Side-chain changes in an antibody Fv modelled against DsbD

The starting design was an antibody Fv set against the bacterial thiol:disulfide interchange protein DsbD, sitting on it mainly through the heavy CDR-H3 and light CDR-L2 loops.

Target sequence: MIGDIWGLRLWSALGVAFFGWAFITSLQAKRGWMRVVQIILLAAALVSVRPLQDWAFGATHTAQTQTHLNFTQIKTVDELNQALVEAKGKSVMLDLYADWCVACKEFEKYTFSDPQVQKALADTVLLQANVTANDAQDVALLKHLNVLGLPTILFFDGQGQEHPQARVTGFMDAETFSAHLRDRQP

Starting design: VH: DVQLVESGGGLVQPGGSRKLSCAASGFVFENVEMHWVRQAPEKGLEWVAYISFDGSEKYYADTVKGRFTISRDNPKNTLFLQMTSLRSEDTAMYYCARGPPPLFFGGNLMYVWGAGTTVTVSS VL: DIQLTQSPASLAVSLGQRVTISCRASESVIYDGRNALQWYQQKPGQPPKLLIYAASYRMSGVPARFSGSGSGTDFSLNIHPVEEDDIAMYFCQQSYTNLLTFGGGTKLEIK

Backbone model:
Amino acid sequence: MIGDIWGLRLWSALGVAFFGWAFITSLQAKRGWMRVVQIILLAAALVSVRPLQDWAFGATHTAQTQTHLNFTQIKTVDELNQALVEAKGKSVMLDLYADWCVACKEFEKYTFSDPQVQKALADTVLLQANVTANDAQDVALLKHLNVLGLPTILFFDGQGQEHPQARVTGFMDAETFSAHLRDRQP
Amino acid sequence: DVQLVESGGGLVQPGGSRKLSCAASGFVFENVEMHWVRQAPEKGLEWVAYISFDGSEKYYADTVKGRFTISRDNPKNTLFLQMTSLRSEDTAMYYCARGPPPLFFGGNLMYVWGAGTTVTVSS
Amino acid sequence: DIQLTQSPASLAVSLGQRVTISCRASESVIYDGRNALQWYQQKPGQPPKLLIYAASYRMSGVPARFSGSGSGTDFSLNIHPVEEDDIAMYFCQQSYTNLLTFGGGTKLEIK
């Protein structure tokens, strides 16, 4: 019955909410021994999340190897155009990335690591342009694509035509990004 | 190659002036923020000054405010630090450092550094 | 100005051990949901090198044995396992305000 699954998730969620609220409330205390109480409340909150985590992620506990998406690196407009031609009727996703871009790292950590996102991209040609250097080729590529900031993810159809309305600017979590990919037609 | 090369250091008398240069290559200089950071002998790092990509914003550490001026010549890919009223405590290795483009996240990061140039203020 | 207090000022450890360097800010450095806190390594005779930004994100090419953690006012740089190449000064730096500051530095030596 749904009660077993959702019951455990609900109890864990209520526990995290209660101990989290109690911890926040205890932050208003100014007495020194209340710091010990704060630590205990935080620990209780963390323990309360364990059944949800263990059950949702640990009980499906396969040795889930974190697989990484394998991006083909491009640098220049010409390389992008060649990659679009070579995609031969497949959809293309271009990820614009820099080493100093926090939201780009958040995409890697929270979104591109998700199995549903990876499954949705299984038939998509994955390209990445690393613009960390900010050299003339990087600037030319960004100007060619009319990219104003990072992160920006572009989508091209099987004929190599970009769908600008499908661009992703800013971070998207895995659920939102998966939905975005489903709404985008190959 | 992305490179920053400082020059213009040397020995100077207290109360004197000196202008440091930082030559940039391998990237589009006019798109990035720049910094000066100094390190006195056997001491830690001290941020000195910041300049925005177009030179419209400048910030200085309190220790140098009113005495040092940061500037840039974007056509020549060169950053400058004009130092006046020099004191013995200004003796340091001076580094220029590059931040990311201001249109992207990561402003005020210093992820490309030059090798530095030494200024010694001594009578 | 935001003051950054690093501890310890120096330490010596054996190869393969864990090192934790702490950095405490005089006020929270959370800007727009992110920690404006960086870690730099400076090997003898070299300019500083950025290791970690936003408290926990490694620059490309930085070994996974370096990790950063913490939020708000309390931050740590962790090195495990320590290798001989890690002999250096380590500095934290905040970018929450336009008046950037560095911590006082931590000297790491190998016994």

Numbering runs sequentially along each chain, not by an antibody scheme. All structures and effects on binding here are predictions and may be mistaken.

Heavy Pro100, Pro101, Phe104, Leu109 and Tyr111 gathered around the target's Trp100, while heavy Val28 and Arg98 hydrogen-bonded to its Thr132 to Asn134 loop. The light chain lay along target Asp99, Val102, Lys105 and Glu106.

The first design had lysine in place of light Tyr57 and was predicted to bind far more poorly than the start. This CDR-L2 tyrosine had packed against target Val102 and Lys105; with lysine, no reliable pose emerged. Losing the ring and setting a positive charge beside Lys105 may both have hurt.

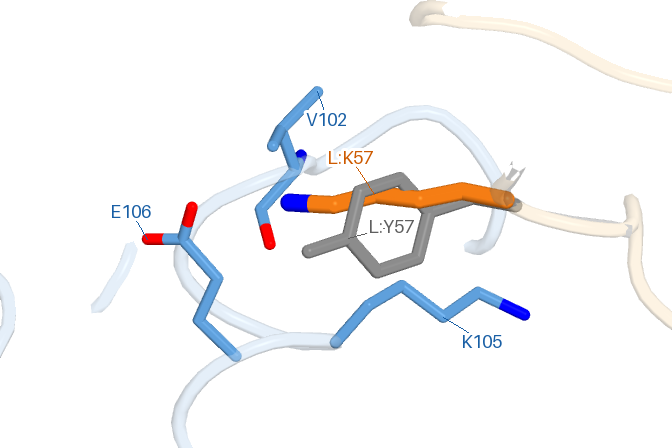
Lysine (orange) in place of light Tyr57 (gray), laid onto the earlier design's pose, with target Val102, Lys105 and Glu106 (blue). The close-ups each come from a single predicted structure, whose polar contacts are dashed; the text counts only contacts that most of the models share.

Glutamine in place of heavy Leu103, together with aspartate in place of light Tyr53, was predicted to improve binding, and this became the best design so far. Heavy position 103 only grazed target Leu148 and Gly149 with either residue. The framework tyrosine had touched target Asp99 through Val102 and Lys105, and hydrogen-bonded to the Asp99 backbone, whereas aspartate touched only Val102. Meanwhile, heavy Phe104 reached target Leu148 and light Ser60 gained a backbone hydrogen bond to Asp99. The smaller residue may have let its neighbours settle, but neither change can be credited alone.

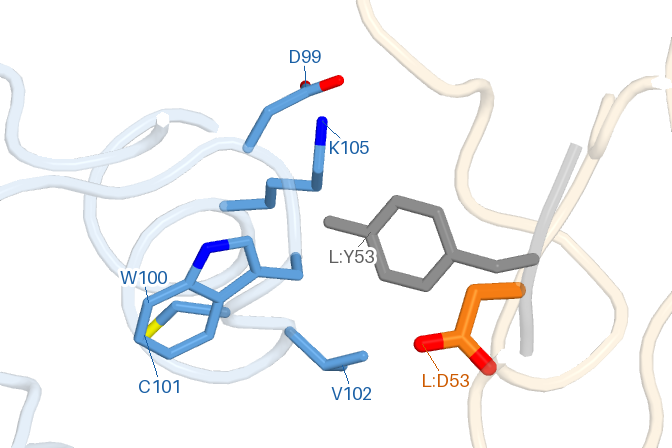
Aspartate in place of light Tyr53, with target Asp99, Trp100, Cys101, Val102 and Lys105.

With tyrosine in place of light Arg34, the design ranked lower. The CDR-L1 arginine had rested on target Val102 and formed a salt bridge with Glu106. Tyrosine hardly reached Val102 and the pose moved, suggesting that nothing made up for the charge pair here.

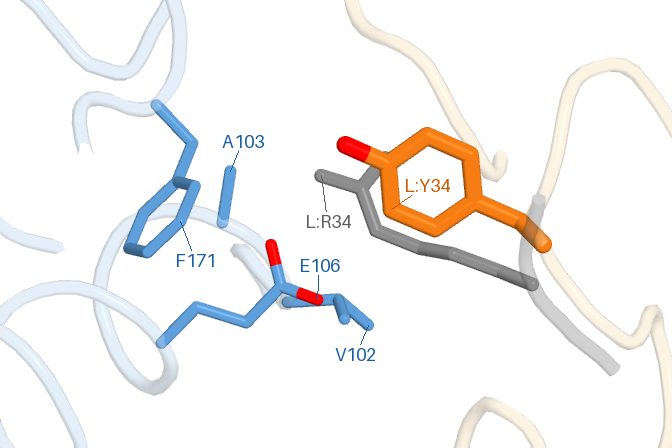
Tyrosine in place of light Arg34, with target Val102, Ala103, Glu106 and Phe171.

Glutamate in place of heavy Gly106 gave a better predicted binder and was carried forward. Neither residue made lasting contact with the target. Heavy Phe104 gained target Val147, while heavy Val28 and Arg98 each lost a hydrogen bond and light Ala54 left target Val102. Replacing a flexible glycine may have steadied CDR-H3, though the contacts do not settle this.

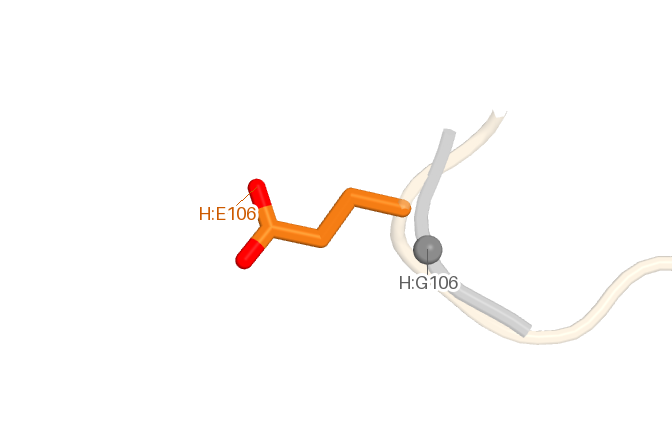
Glutamate in place of heavy Gly106, with no target residue near enough to draw.

Leucine in place of heavy Pro101 was predicted to impair binding severely. Like proline, it packed on target Trp100 and Asn134, and some contacts were even added elsewhere. The contacts therefore do not explain the loss; proline's rigid backbone may have shaped the loop.

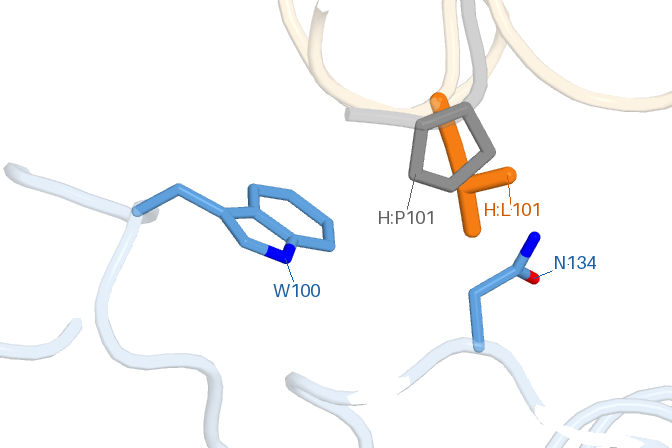
Leucine in place of heavy Pro101, with target Trp100 and Asn134.

Next door, phenylalanine in place of heavy Pro100 ranked far lower. It still lay against target Trp100, but heavy Phe105 lost that residue, and heavy Phe104 exchanged target Val147 and Leu148 for Leu150. The bulkier ring probably rearranged the loop, at a cost that small gains elsewhere did not cover.

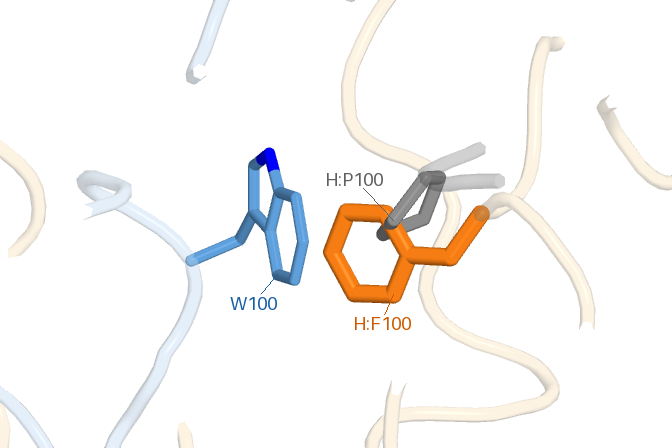
Phenylalanine in place of heavy Pro100, with target Trp100.

A design combining asparagine in place of heavy Phe104 with phenylalanine in place of light Arg34 was much less likely to bind, by the model. Phe104 had spanned target Trp100, Leu142, Val147, Leu148 and Gly149. Asparagine kept only Trp100, hydrogen-bonding to its backbone. Light Phe34 retained Val102 without the Glu106 salt bridge, and the pose shifted. Vacating the hydrophobic patch is a plausible cause, but the two changes were not separated.

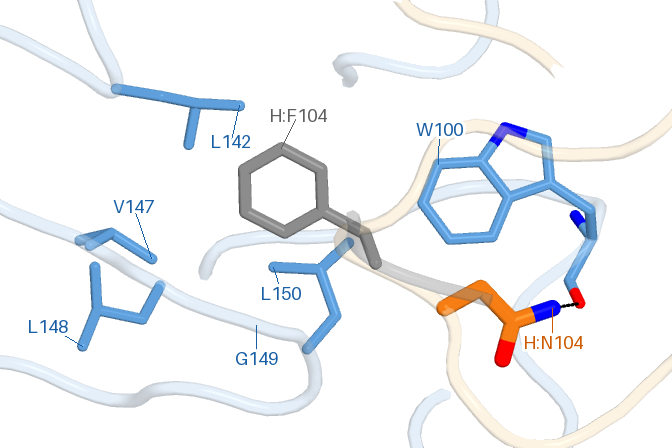
Asparagine in place of heavy Phe104, with target Trp100, Leu142, Val147, Leu148, Gly149 and Leu150.

Arginine in place of heavy Tyr111 was predicted to be very damaging. In the best design so far, this CDR-H3 tyrosine hydrogen-bonded to target Asp99 and touched Thr132. Arginine left the model without a dependable pose, so a long, charged side chain seemed ill suited here, despite the nearby aspartate.

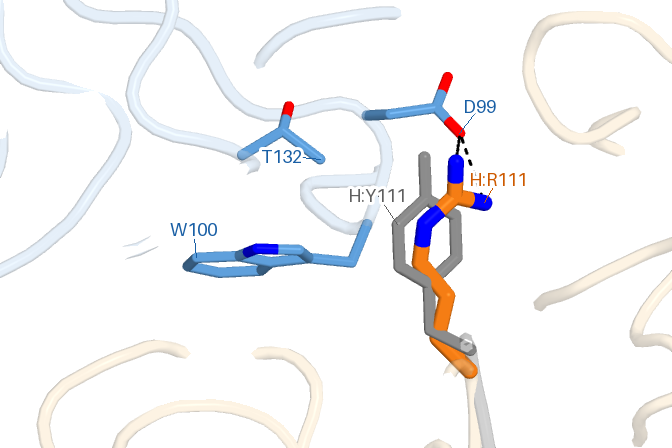
Arginine in place of heavy Tyr111, with target Asp99, Trp100 and Thr132.

Aspartate in place of heavy Pro101 made a poorer predicted binder. It lost proline's packing on target Trp100 and only brushed Asn134. Since leucine had kept those contacts and fared worse still, proline's shape probably mattered more than hydrophobicity alone.

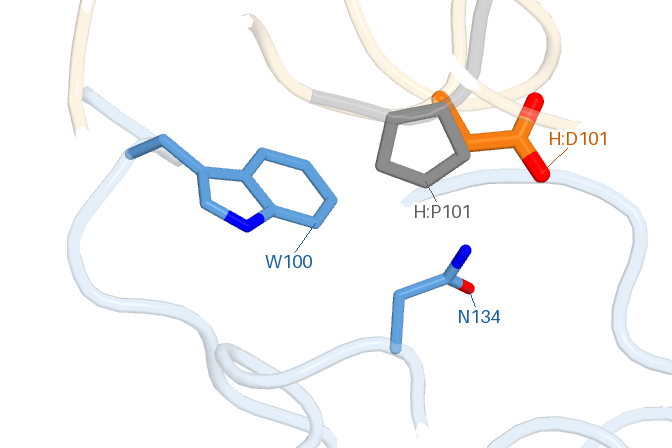
Aspartate in place of heavy Pro101, with target Trp100 and Asn134.

Phenylalanine in place of heavy Tyr111 was predicted to be advantageous and gave the new best design so far. Without the hydroxyl, the ring gave up target Asp99 and Thr132 and packed on Trp100, while light Ser60 gained a hydrogen bond to Asp99. Alongside the arginine result, this suggested a preference for a nonpolar ring.

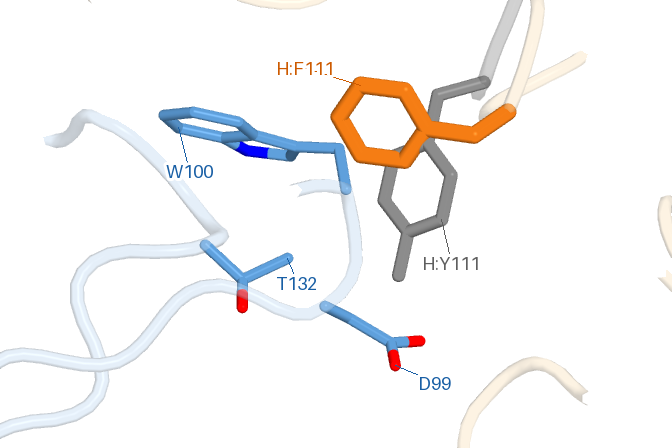
Phenylalanine in place of heavy Tyr111, with target Asp99, Trp100 and Thr132.

Glutamate in place of heavy Phe105 ranked lower. The phenylalanine had packed against target Trp100, which glutamate scarcely touched, and heavy Phe104 slipped from target Val147 towards Leu150. A carboxylate was presumably a poor partner for the tryptophan's ring.

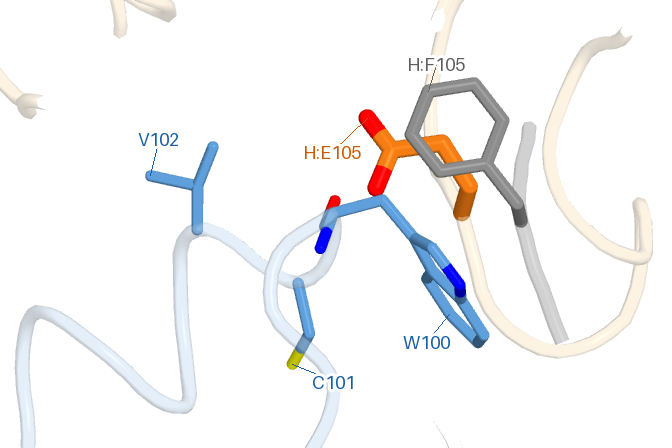
Glutamate in place of heavy Phe105, with target Trp100, Cys101 and Val102.

Proline in place of light Leu99 left predicted binding essentially unchanged and was not kept. This CDR-L3 position had no persistent target contact before or after, which probably explains the tolerance.

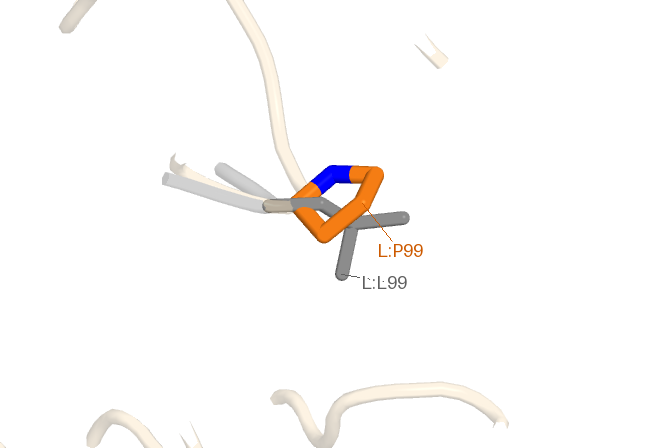
Proline in place of light Leu99, with no target residue near enough to draw.

With proline in place of light Ser60, the design was less likely to bind, by the model. Serine had hydrogen-bonded to target Asp99 through both backbone and side chain; proline, lacking an amide hydrogen and a hydroxyl, merely packed there. The pose moved, and light Tyr57 and Arg58 lost their hold on target Lys105, suggesting that serine anchored CDR-L2.

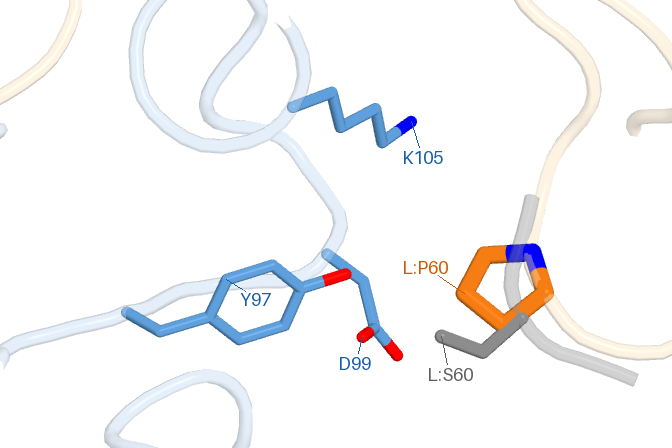
Proline in place of light Ser60, with target Tyr97, Asp99 and Lys105.

Phenylalanine in place of light Met59 ranked about level and was not adopted. It kept methionine's contact with target Asp99 and added Trp100, but light Ser60 lost its backbone hydrogen bond to Asp99. Gain and loss may have cancelled.

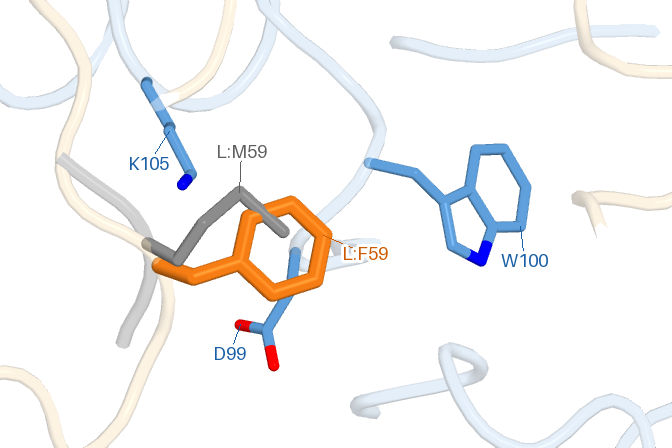
Phenylalanine in place of light Met59, with target Asp99, Trp100 and Lys105.

Tyrosine in place of light Arg34, tried again now that heavy Glu106 and Phe111 were present, was predicted to be tolerated, without gain. This time it packed on target Val102 and Glu106, and a hydrogen bond to Glu106 replaced the salt bridge. Arginine stayed, but the contrast with the earlier attempt suggested that a change's effect can depend on the surrounding design.

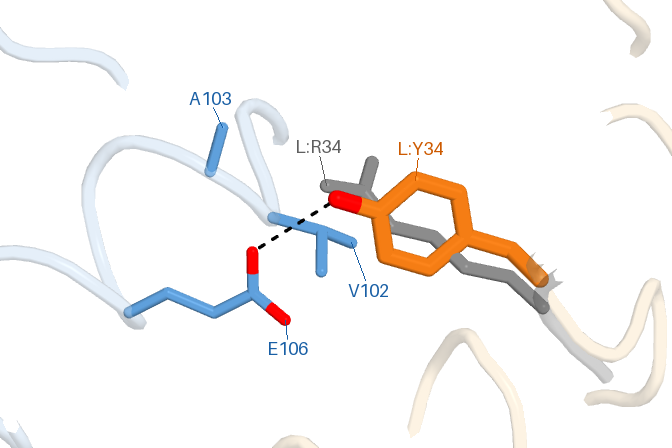
Tyrosine in place of light Arg34, with target Val102, Ala103 and Glu106.

Tyrosine in place of light Arg34 plus phenylalanine in place of light Met59 also ranked about the same, and neither was kept. Tyrosine touched target Val102 but not Glu106; phenylalanine again added Trp100 while light Ser60 lost its backbone bond. The link to Glu106 from light position 34 thus appeared dispensable in this setting.

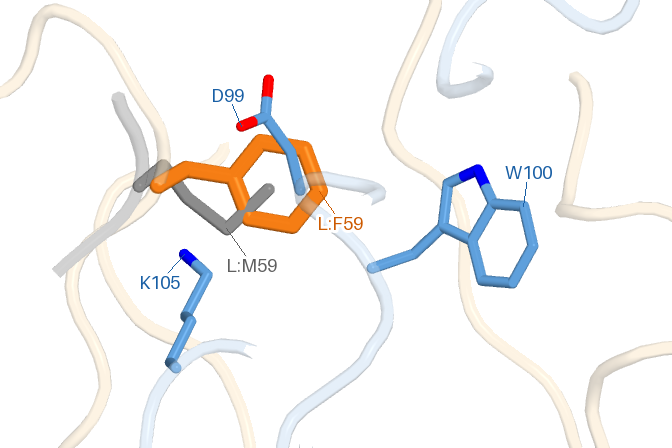
Phenylalanine in place of light Met59, with target Asp99, Trp100 and Lys105.

The best design overall carried heavy Gln103, Glu106 and Phe111 and light Asp53. It was a far better predicted binder than the start, with a confidently modelled interface.

Final design: VH: DVQLVESGGGLVQPGGSRKLSCAASGFVFENVEMHWVRQAPEKGLEWVAYISFDGSEKYYADTVKGRFTISRDNPKNTLFLQMTSLRSEDTAMYYCARGPPPQFFEGNLMFVWGAGTTVTVSS VL: DIQLTQSPASLAVSLGQRVTISCRASESVIYDGRNALQWYQQKPGQPPKLLIDAASYRMSGVPARFSGSGSGTDFSLNIHPVEEDDIAMYFCQQSYTNLLTFGGGTKLEIK

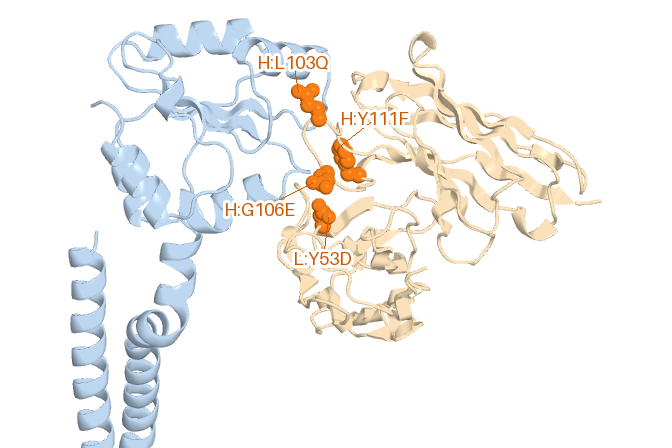
The whole final complex, with the target pale blue, the binder pale orange and the side chains that differ from the start as orange spheres.

For this target, the predictions favor a nonpolar cradle around its Trp100: prolines at heavy 100 and 101, with phenylalanines at heavy 104, 105 and 111, and Phe104 extending over target Leu142 and Val147 to Gly149. On the light chain, they favor Tyr57 against target Val102 and Lys105, and Ser60 hydrogen-bonding to Asp99. Light 34 and 59 allowed some latitude in the improved design, and a small residue at light 53, paired with heavy Gln103, did well, as did glutamate at heavy 106, clear of the target. The predictions argue against replacing the CDR-H3 prolines, putting charges into the cradle or lysine at light 57, and removing the hydrogen-bond donors at light 60.